The target is thioredoxin-1-like isoform X1 from Neobatrachia.

Target sequence: MAVTHVKDMEELNRHIKCPGNHLLVVTFSSPNCGPCRPVPGCLAALCEEMPDIKFVKVDVGKNDEFTKHFKLKGVPAFFFFRNGDCKYQFEGGNMGFFRKTVEEWRFKTHCS

Starting binder sequence: MIVKAVEYNNKIHTVEILKIIKKGKREYALARFASEKKPRLLIYIRYRQDDKLKKALYDKASGISYKVLQ

Backbone model:
């Protein structure tokens, strides 16, 4: 139900490799990022609305391990995983686009 | 009522929906899979895709969503 906060790469990898067919949405953000300001509220709302999606938030802060590994050019950045594979990613603080993208990917791997 | 579901491996399961339970903003289905004796309590999800109303059953313990076939 709640957004999961992750602080290290091992924990993040455990979420990425978790079994099931759920969509995993990983958000990279920083406390001093203006465009990141609406992200926590949007994540909380989506998490409440869509119990079948796992939302993970990563604070990149001063630790550039995440930035280098995921080749982030900026924050906020959003990565969409299913079955351990990144299916889509984008950067930018457009919460409308983010919500529409979550909705698009929510059931995309099912037959339809 | 008998409902068919599709797992992420394209496997079809026969599921009988015994009861729909509404609690707060959540709906739950008490659902019996044909291969099992005891029903499971799954999250019942209604969603719109391609202008069609669709339904899914979500098992929080396993992380598996089952699409309800029409």
């Amino acid at each position: 139900m709640a957004v999961t906060h992750v602080k290290d790469m091992e924990e993040l990898n455990r979420h990425i490799k978790c079994p099931g067919n759920h969509l995993l949405v990983v958000t990279f953000s920083s406390p001093n990022c203006g465009p990141c300001r609406p992200v926590p509220g949007c994540l909380a709302a989506l998490c409440e609305e869509m119990p079948d999606i796992k939302f993970v938030k990563v604070d990149v802060g001063k630790n550039d391990e995440f930035t280098k590994h995921f080749k982030l050019k900026g924050v906020p950045a959003f990565f969409f995983f299913r079955n351990g594979d990144c299916k889509y990613q984008f950067e930018g603080g457009n919460m409308g686009f983010f919500r529409k993208t979550v909705e698009e990917w929510r059931f995309k791997t099912h037959c339809s | 009522m008998i409902v068919k579901a599709v797992e992420y491996n394209n496997k079809i399961h026969t599921v009988e929906i015994l009861k729909i339970i509404k609690k707060g903003k959540r709906e739950y289905a008490l659902a019996r899979f044909a291969s099992e004796k005891k029903p499971r309590l799954l999250i019942y999800i209604r969603y719109r895709q391609d202008d069609k109303l669709k339904k899914a059953l979500y098992d929080k313990a396993s992380g598996i969503s089952y699409k309800v076939l029409q």

All structures and outcomes here are a structural model's predictions, plausible but untested by experiment.

Q: The starting binder is the incumbent, the best design so far. What happens when it receives the replacement K67W, in strand 6?

A: Computed binding goes down. The lysine only grazes target F107, yet with tryptophan there the model cannot place the binder reliably. A bulky ring may fit poorly, though so faint a contact explains little.

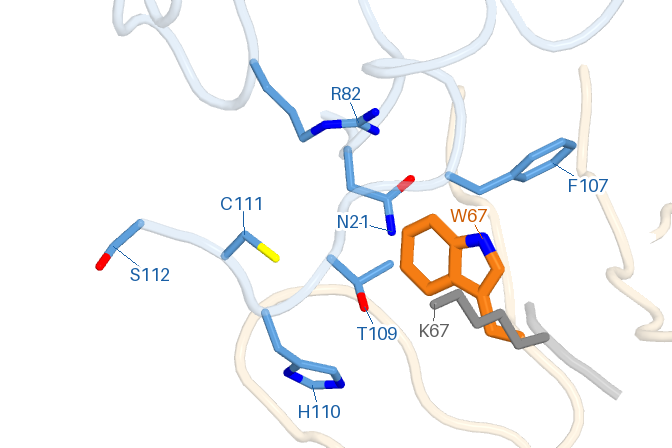
K67W near target F107 and T109, with the old side chain gray, the new one orange and target residues blue. The close-ups each come from a single predicted structure, whose polar contacts are dashed; the discussion ignores those that don't recur across predictions.

Q: How does R26K/K67H, in strands 3 and 6, compare with the incumbent?

A: It gives a large predicted loss. Binder R26 hydrogen-bonds to the backbone of target E48 and rests against target P51, whereas the new design has no dependable placement. Lysine may not reproduce arginine's reach and bonding, but the histidine could also be responsible.

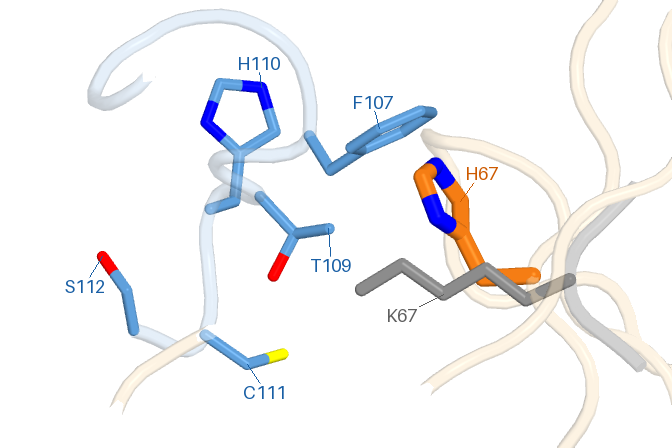
K67H beside target F107, T109 and H110.

Q: What does Y8F do in a binder loop?

A: Computed binding is about level, so Y8 stays. Tyrosine lies against target N21, while phenylalanine, lacking the hydroxyl, also meets target R82, F107 and K108. Touching more residues need not improve a design.

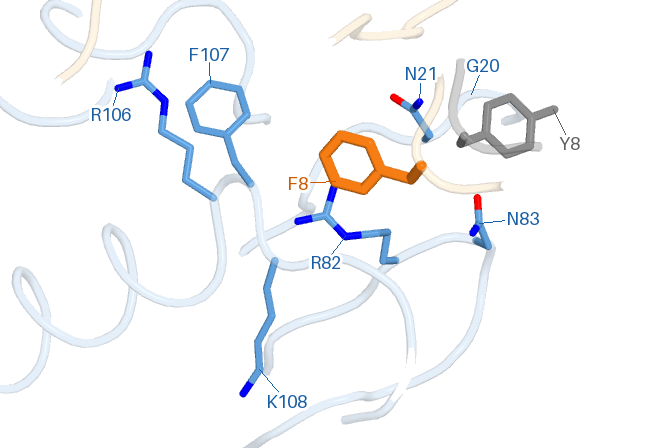
Y8F with target N21, R82, F107 and K108.

Q: What follows from I45G in strand 4?

A: The design is far less likely to bind, by the model. Isoleucine sits against target D52, and with glycine no clear binding arrangement emerges. Removing the side chain probably leaves a gap and may loosen the strand.

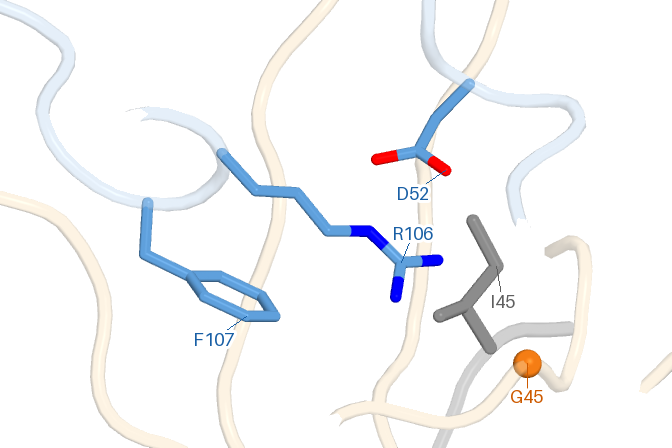
I45G near target D52, R106 and F107.

Q: How does N10I/K67F, in strands 2 and 6, fare?

A: The predicted effect is strongly negative. In the incumbent, N10 just brushes target C111, and K67 target F107. With both made hydrophobic, the binder's position becomes uncertain, and neither replacement can be singled out.

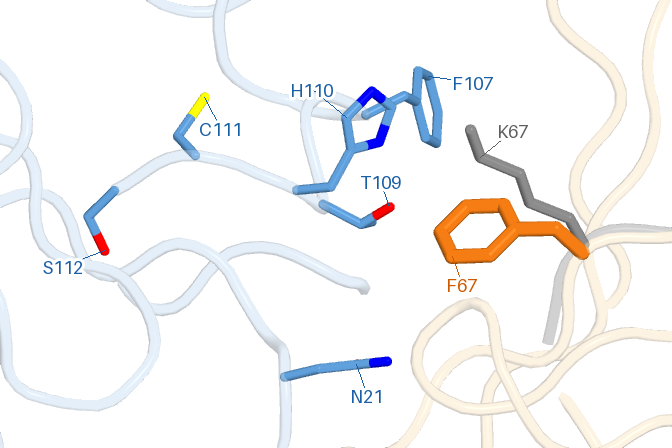
K67F near target F107, H110 and C111.

Q: What is the effect of G63R in strand 6?

A: Computed binding goes up, and this design becomes the incumbent. Arginine keeps glycine's backbone-to-backbone hydrogen bonds with target N21 and H22. It also lies along target C18 and H22 and hydrogen-bonds to the backbone of target P19, probably reinforcing the existing pairing.

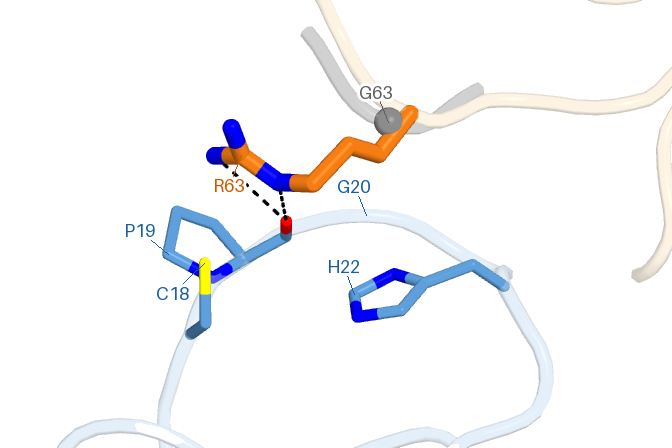
G63R with target C18, P19, G20 and H22.

Q: With R63 in place, what does I45T do in strand 4?

A: Computed binding falls steeply. Binder I45 now touches target D52 and F107, and the threonine design cannot be positioned with confidence. Threonine is branched like isoleucine but smaller and polar, suggesting that nonpolar bulk matters here.

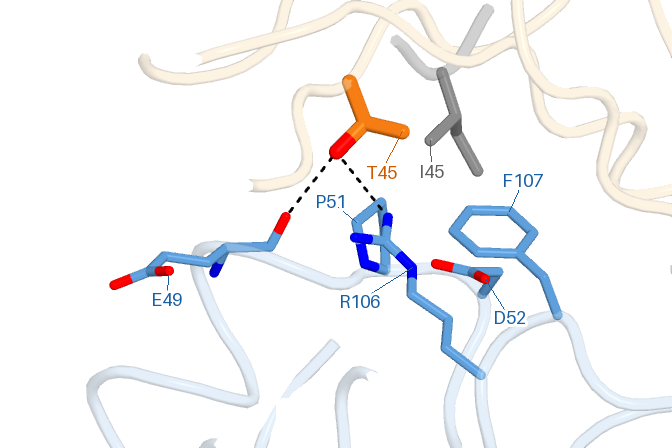
I45T near target P51, D52 and F107.

Q: What comes of N10G/R63G, in strands 2 and 6?

A: The result is a predicted loss. Binder position 10 loses its faint touch on target H110. Position 63 keeps its backbone pairing but gives up arginine's added contacts with target C18, P19 and H22. New hydrogen bonds from binder Y8 to target K87 and H110 do not make up the difference. Given the G63R result, losing arginine is the likelier cause.

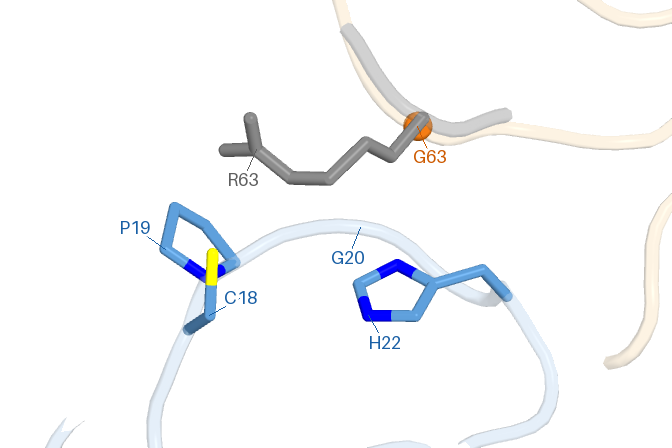
R63G beside target C18, P19 and H22.

Q: How does the loop replacement Y8L fare?

A: The predicted effect is positive, and L8 joins the incumbent. Tyrosine contacts target N21, R82 and T109; leucine keeps the first two and trades T109 for F107. Phenylalanine also reaches F107, without a gain, so leucine's smaller, nonaromatic shape may be what helps.

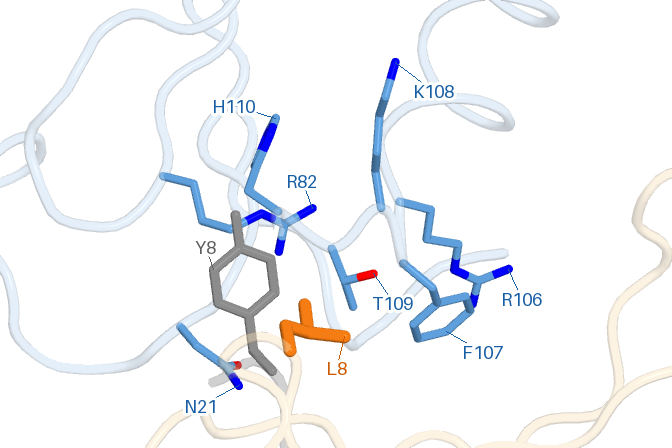
Y8L among target N21, R82, F107 and T109.

Q: What about N10G/S62N, in strand 2 and a loop?

A: By the model, this design is more likely to bind, and both replacements carry forward. Binder N10 skims target T109, H110 and C111, and G10 only H110. Binder position 62 stays at the fringe of target P19 and G20. These contacts do not explain the gain, and neither replacement is tested alone.

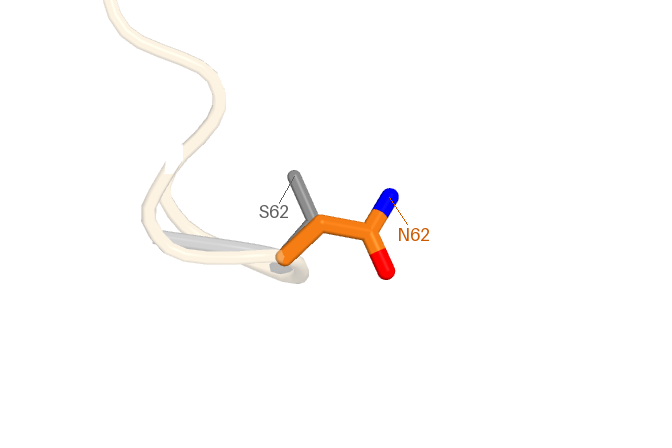
S62N, with no target residue close enough to be drawn.

Q: What results from N9Y/I45Y, in a loop and strand 4?

A: A large predicted loss follows. Binder N9 hardly meets target H110, while I45 fits against target D52 and F107. With both tyrosines, the model finds no convincing complex. Crowding at position 45 is plausible, although N9Y may contribute.

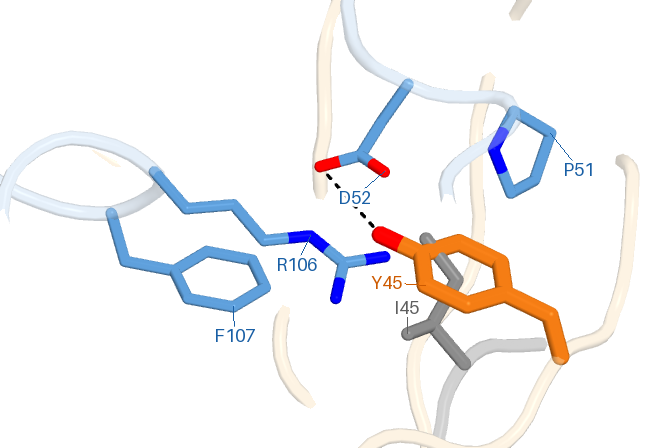
I45Y near target P51, D52 and F107.

Q: How does L8W/R26W, in a loop and strand 3, compare?

A: Its predicted effect is negative. Binder W8 keeps target R82 but leaves N21 and F107 for K87, K108, T109 and H110, pairing backbones with H110. Binder W26 touches target E48, E49 and P51 but lacks arginine's hydrogen bond to the E48 backbone, which now bonds to binder K25. Either tryptophan could account for the loss.

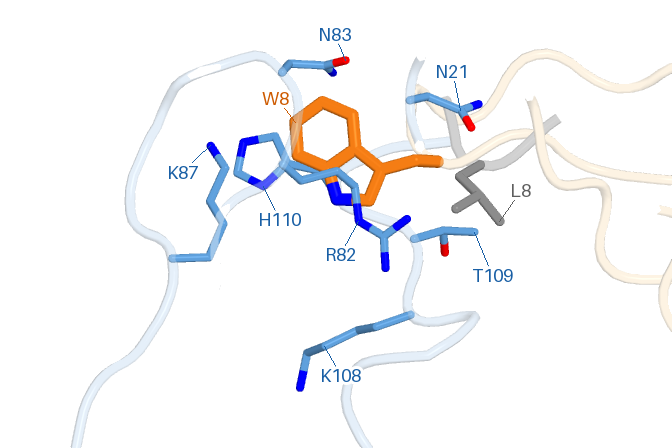
L8W with target N21, R82, K87 and H110.

Q: What does Y58K do in strand 5?

A: Computed binding drops sharply. Tyrosine rests on target P51 and D52, and with lysine the binder has no reliable position. A positive charge might seem suited to the aspartate, but a broad ring against the proline probably matters more.

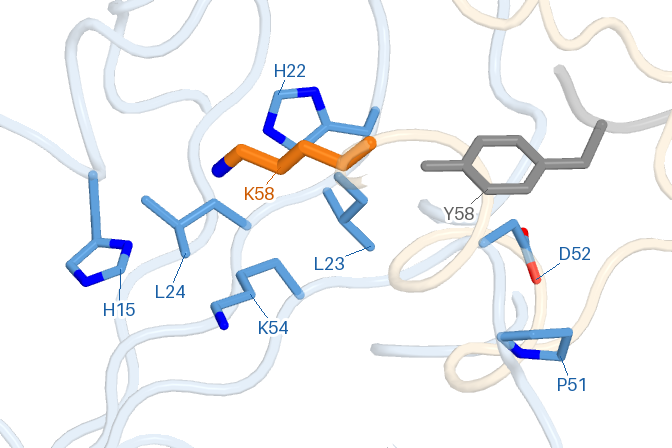
Y58K laid onto the earlier design's pose, near target P51 and D52.

Q: What happens with G10S/S65F, in strands 2 and 6?

A: The model rates binding much less likely. Binder G10 only grazes target H110, whereas S65 hydrogen-bonds through its backbone to target N21 and touches target F107. The new complex is poorly defined. Phenylalanine may crowd this close approach, but its effect is not isolated.

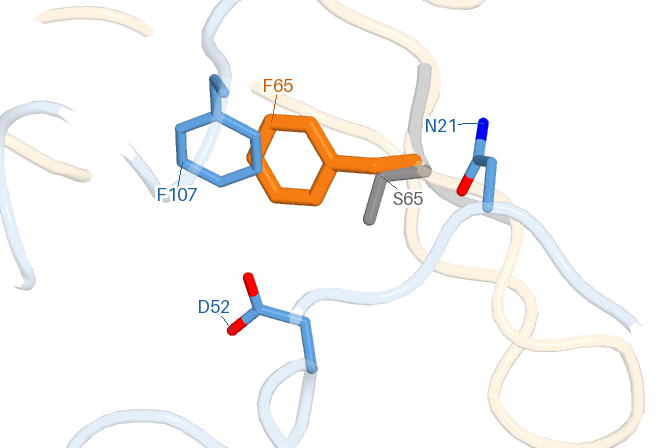
S65F laid onto the earlier design's pose, with target N21, D52 and F107.

Q: What is the outcome of R63Y in strand 6?

A: Computed binding goes down. Tyrosine retains the contacts with target C18 and H22 and the backbone pairing with target N21 and H22. The hydrogen bond to the backbone of target P19 disappears, suggesting that it is part of arginine's advantage.

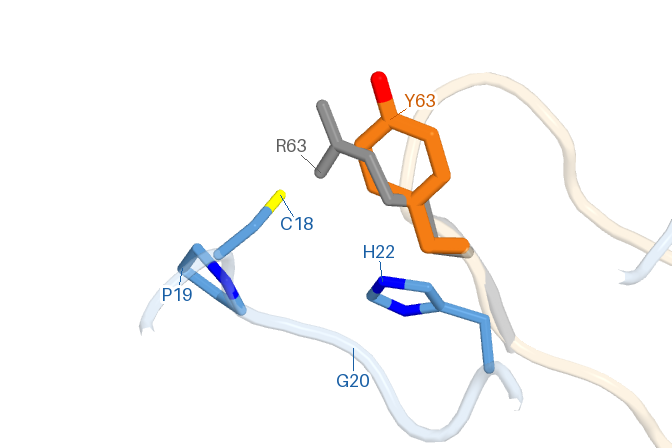
R63Y beside target C18, P19 and H22.

Q: How does K67M, in strand 6, fare?

A: The predicted effect is roughly neutral, and the incumbent keeps K67. Lysine now lies against target F107; methionine does too, and also reaches target T109. A slender, flexible chain seems to serve with or without a charge.

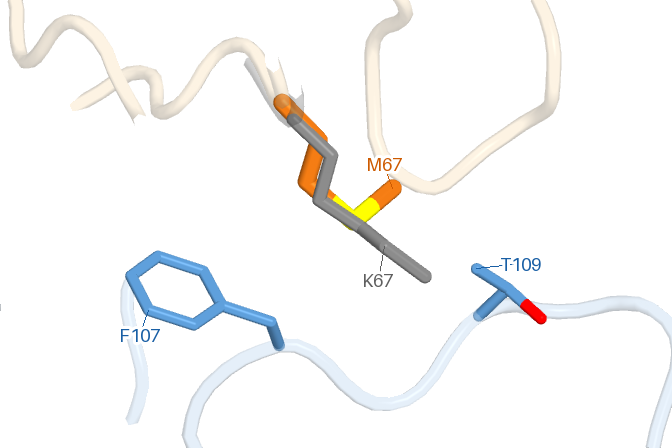
K67M with target F107 and T109.

Q: What follows from I45E/Y58R, in strands 4 and 5?

A: The predicted loss is large. Binder I45 and Y58 together cover target P51, D52 and F107, and the charged pair yields no trustworthy placement. Target D52 may repel the glutamate, and arginine may share lysine's shortcomings at binder position 58, but the effects cannot be separated.

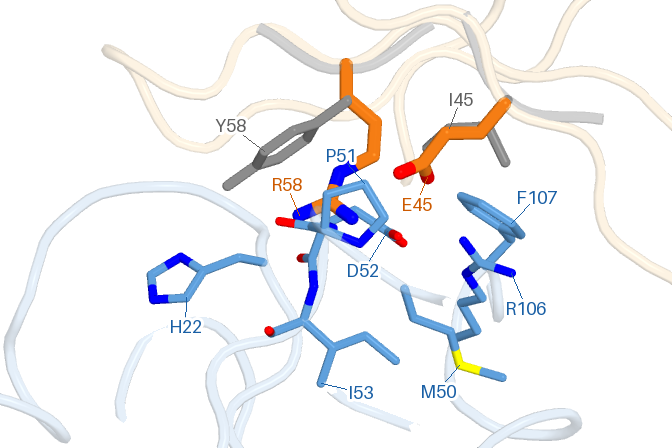
I45E/Y58R laid onto the earlier design's pose, near target P51, D52 and F107.

Q: What does S65V/K67L do in strand 6?

A: Computed binding goes far down. Both positions leave target F107, as does binder I45, and the hydrogen bond from S65 to target N21 is lost. Instead, V65 skims target G41 and A45, and L67 meets target P38 and G41, so the binder has shifted to another surface. One or both branched side chains may fit the original site poorly.

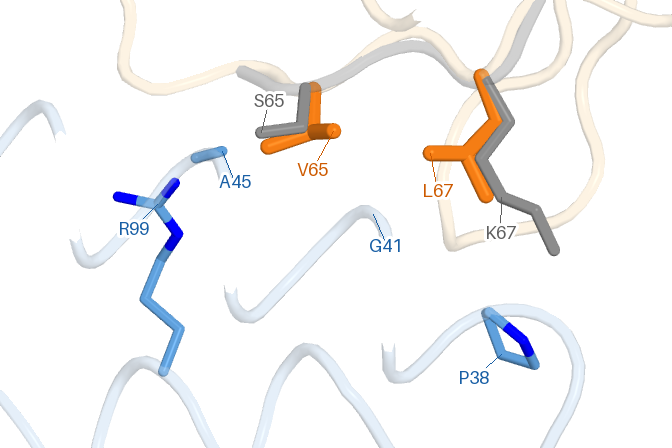
S65V/K67L with the old binder laid onto the new pose, near target P38, G41 and A45.

The best design overall carries Y8L/N10G/S62N/G63R. By the model, it is far more likely to bind than the starting binder, and its interface is confidently predicted.

Final binder sequence: MIVKAVELNGKIHTVEILKIIKKGKREYALARFASEKKPRLLIYIRYRQDDKLKKALYDKANRISYKVLQ

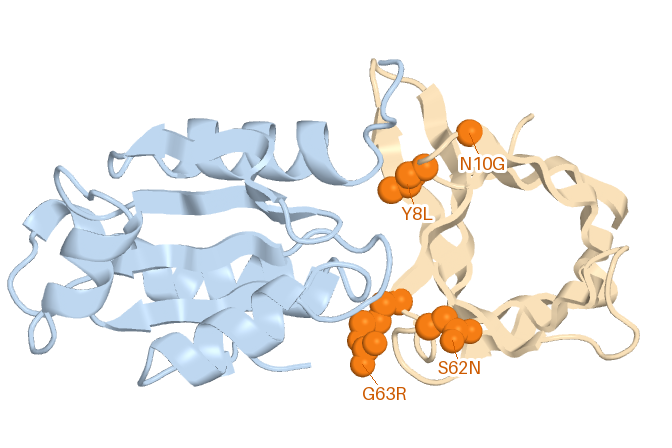
The whole final complex, with the target pale blue, the binder pale orange and side chains that differ from the start as orange spheres.

The predictions favor a binder whose strands cover target P51, D52 and F107 with largely nonpolar side chains: I43, I45, Y47, A56 and Y58. Position 45 appears to need a medium-sized hydrophobic residue, and position 58 a ring. Alongside them, binder R26 bonds to the backbone of target E48, and binder K25 forms a salt bridge with its side chain.

At the target loop from C18 to H22, the predictions favor backbone hydrogen bonds from binder positions 63 and 65, with arginine at 63 to reach target P19 and probably a small residue at 65. Leucine does best of the residues tried at binder position 8, and lysine or methionine suits 67. Binder G10 and N62 help as a pair, for unclear reasons.

The predictions argue against shrinking binder position 45 or making it polar, putting a positive charge at 58, giving up arginine at 63, and placing rings at 67. Extra contacts alone are no reason to choose a larger side chain.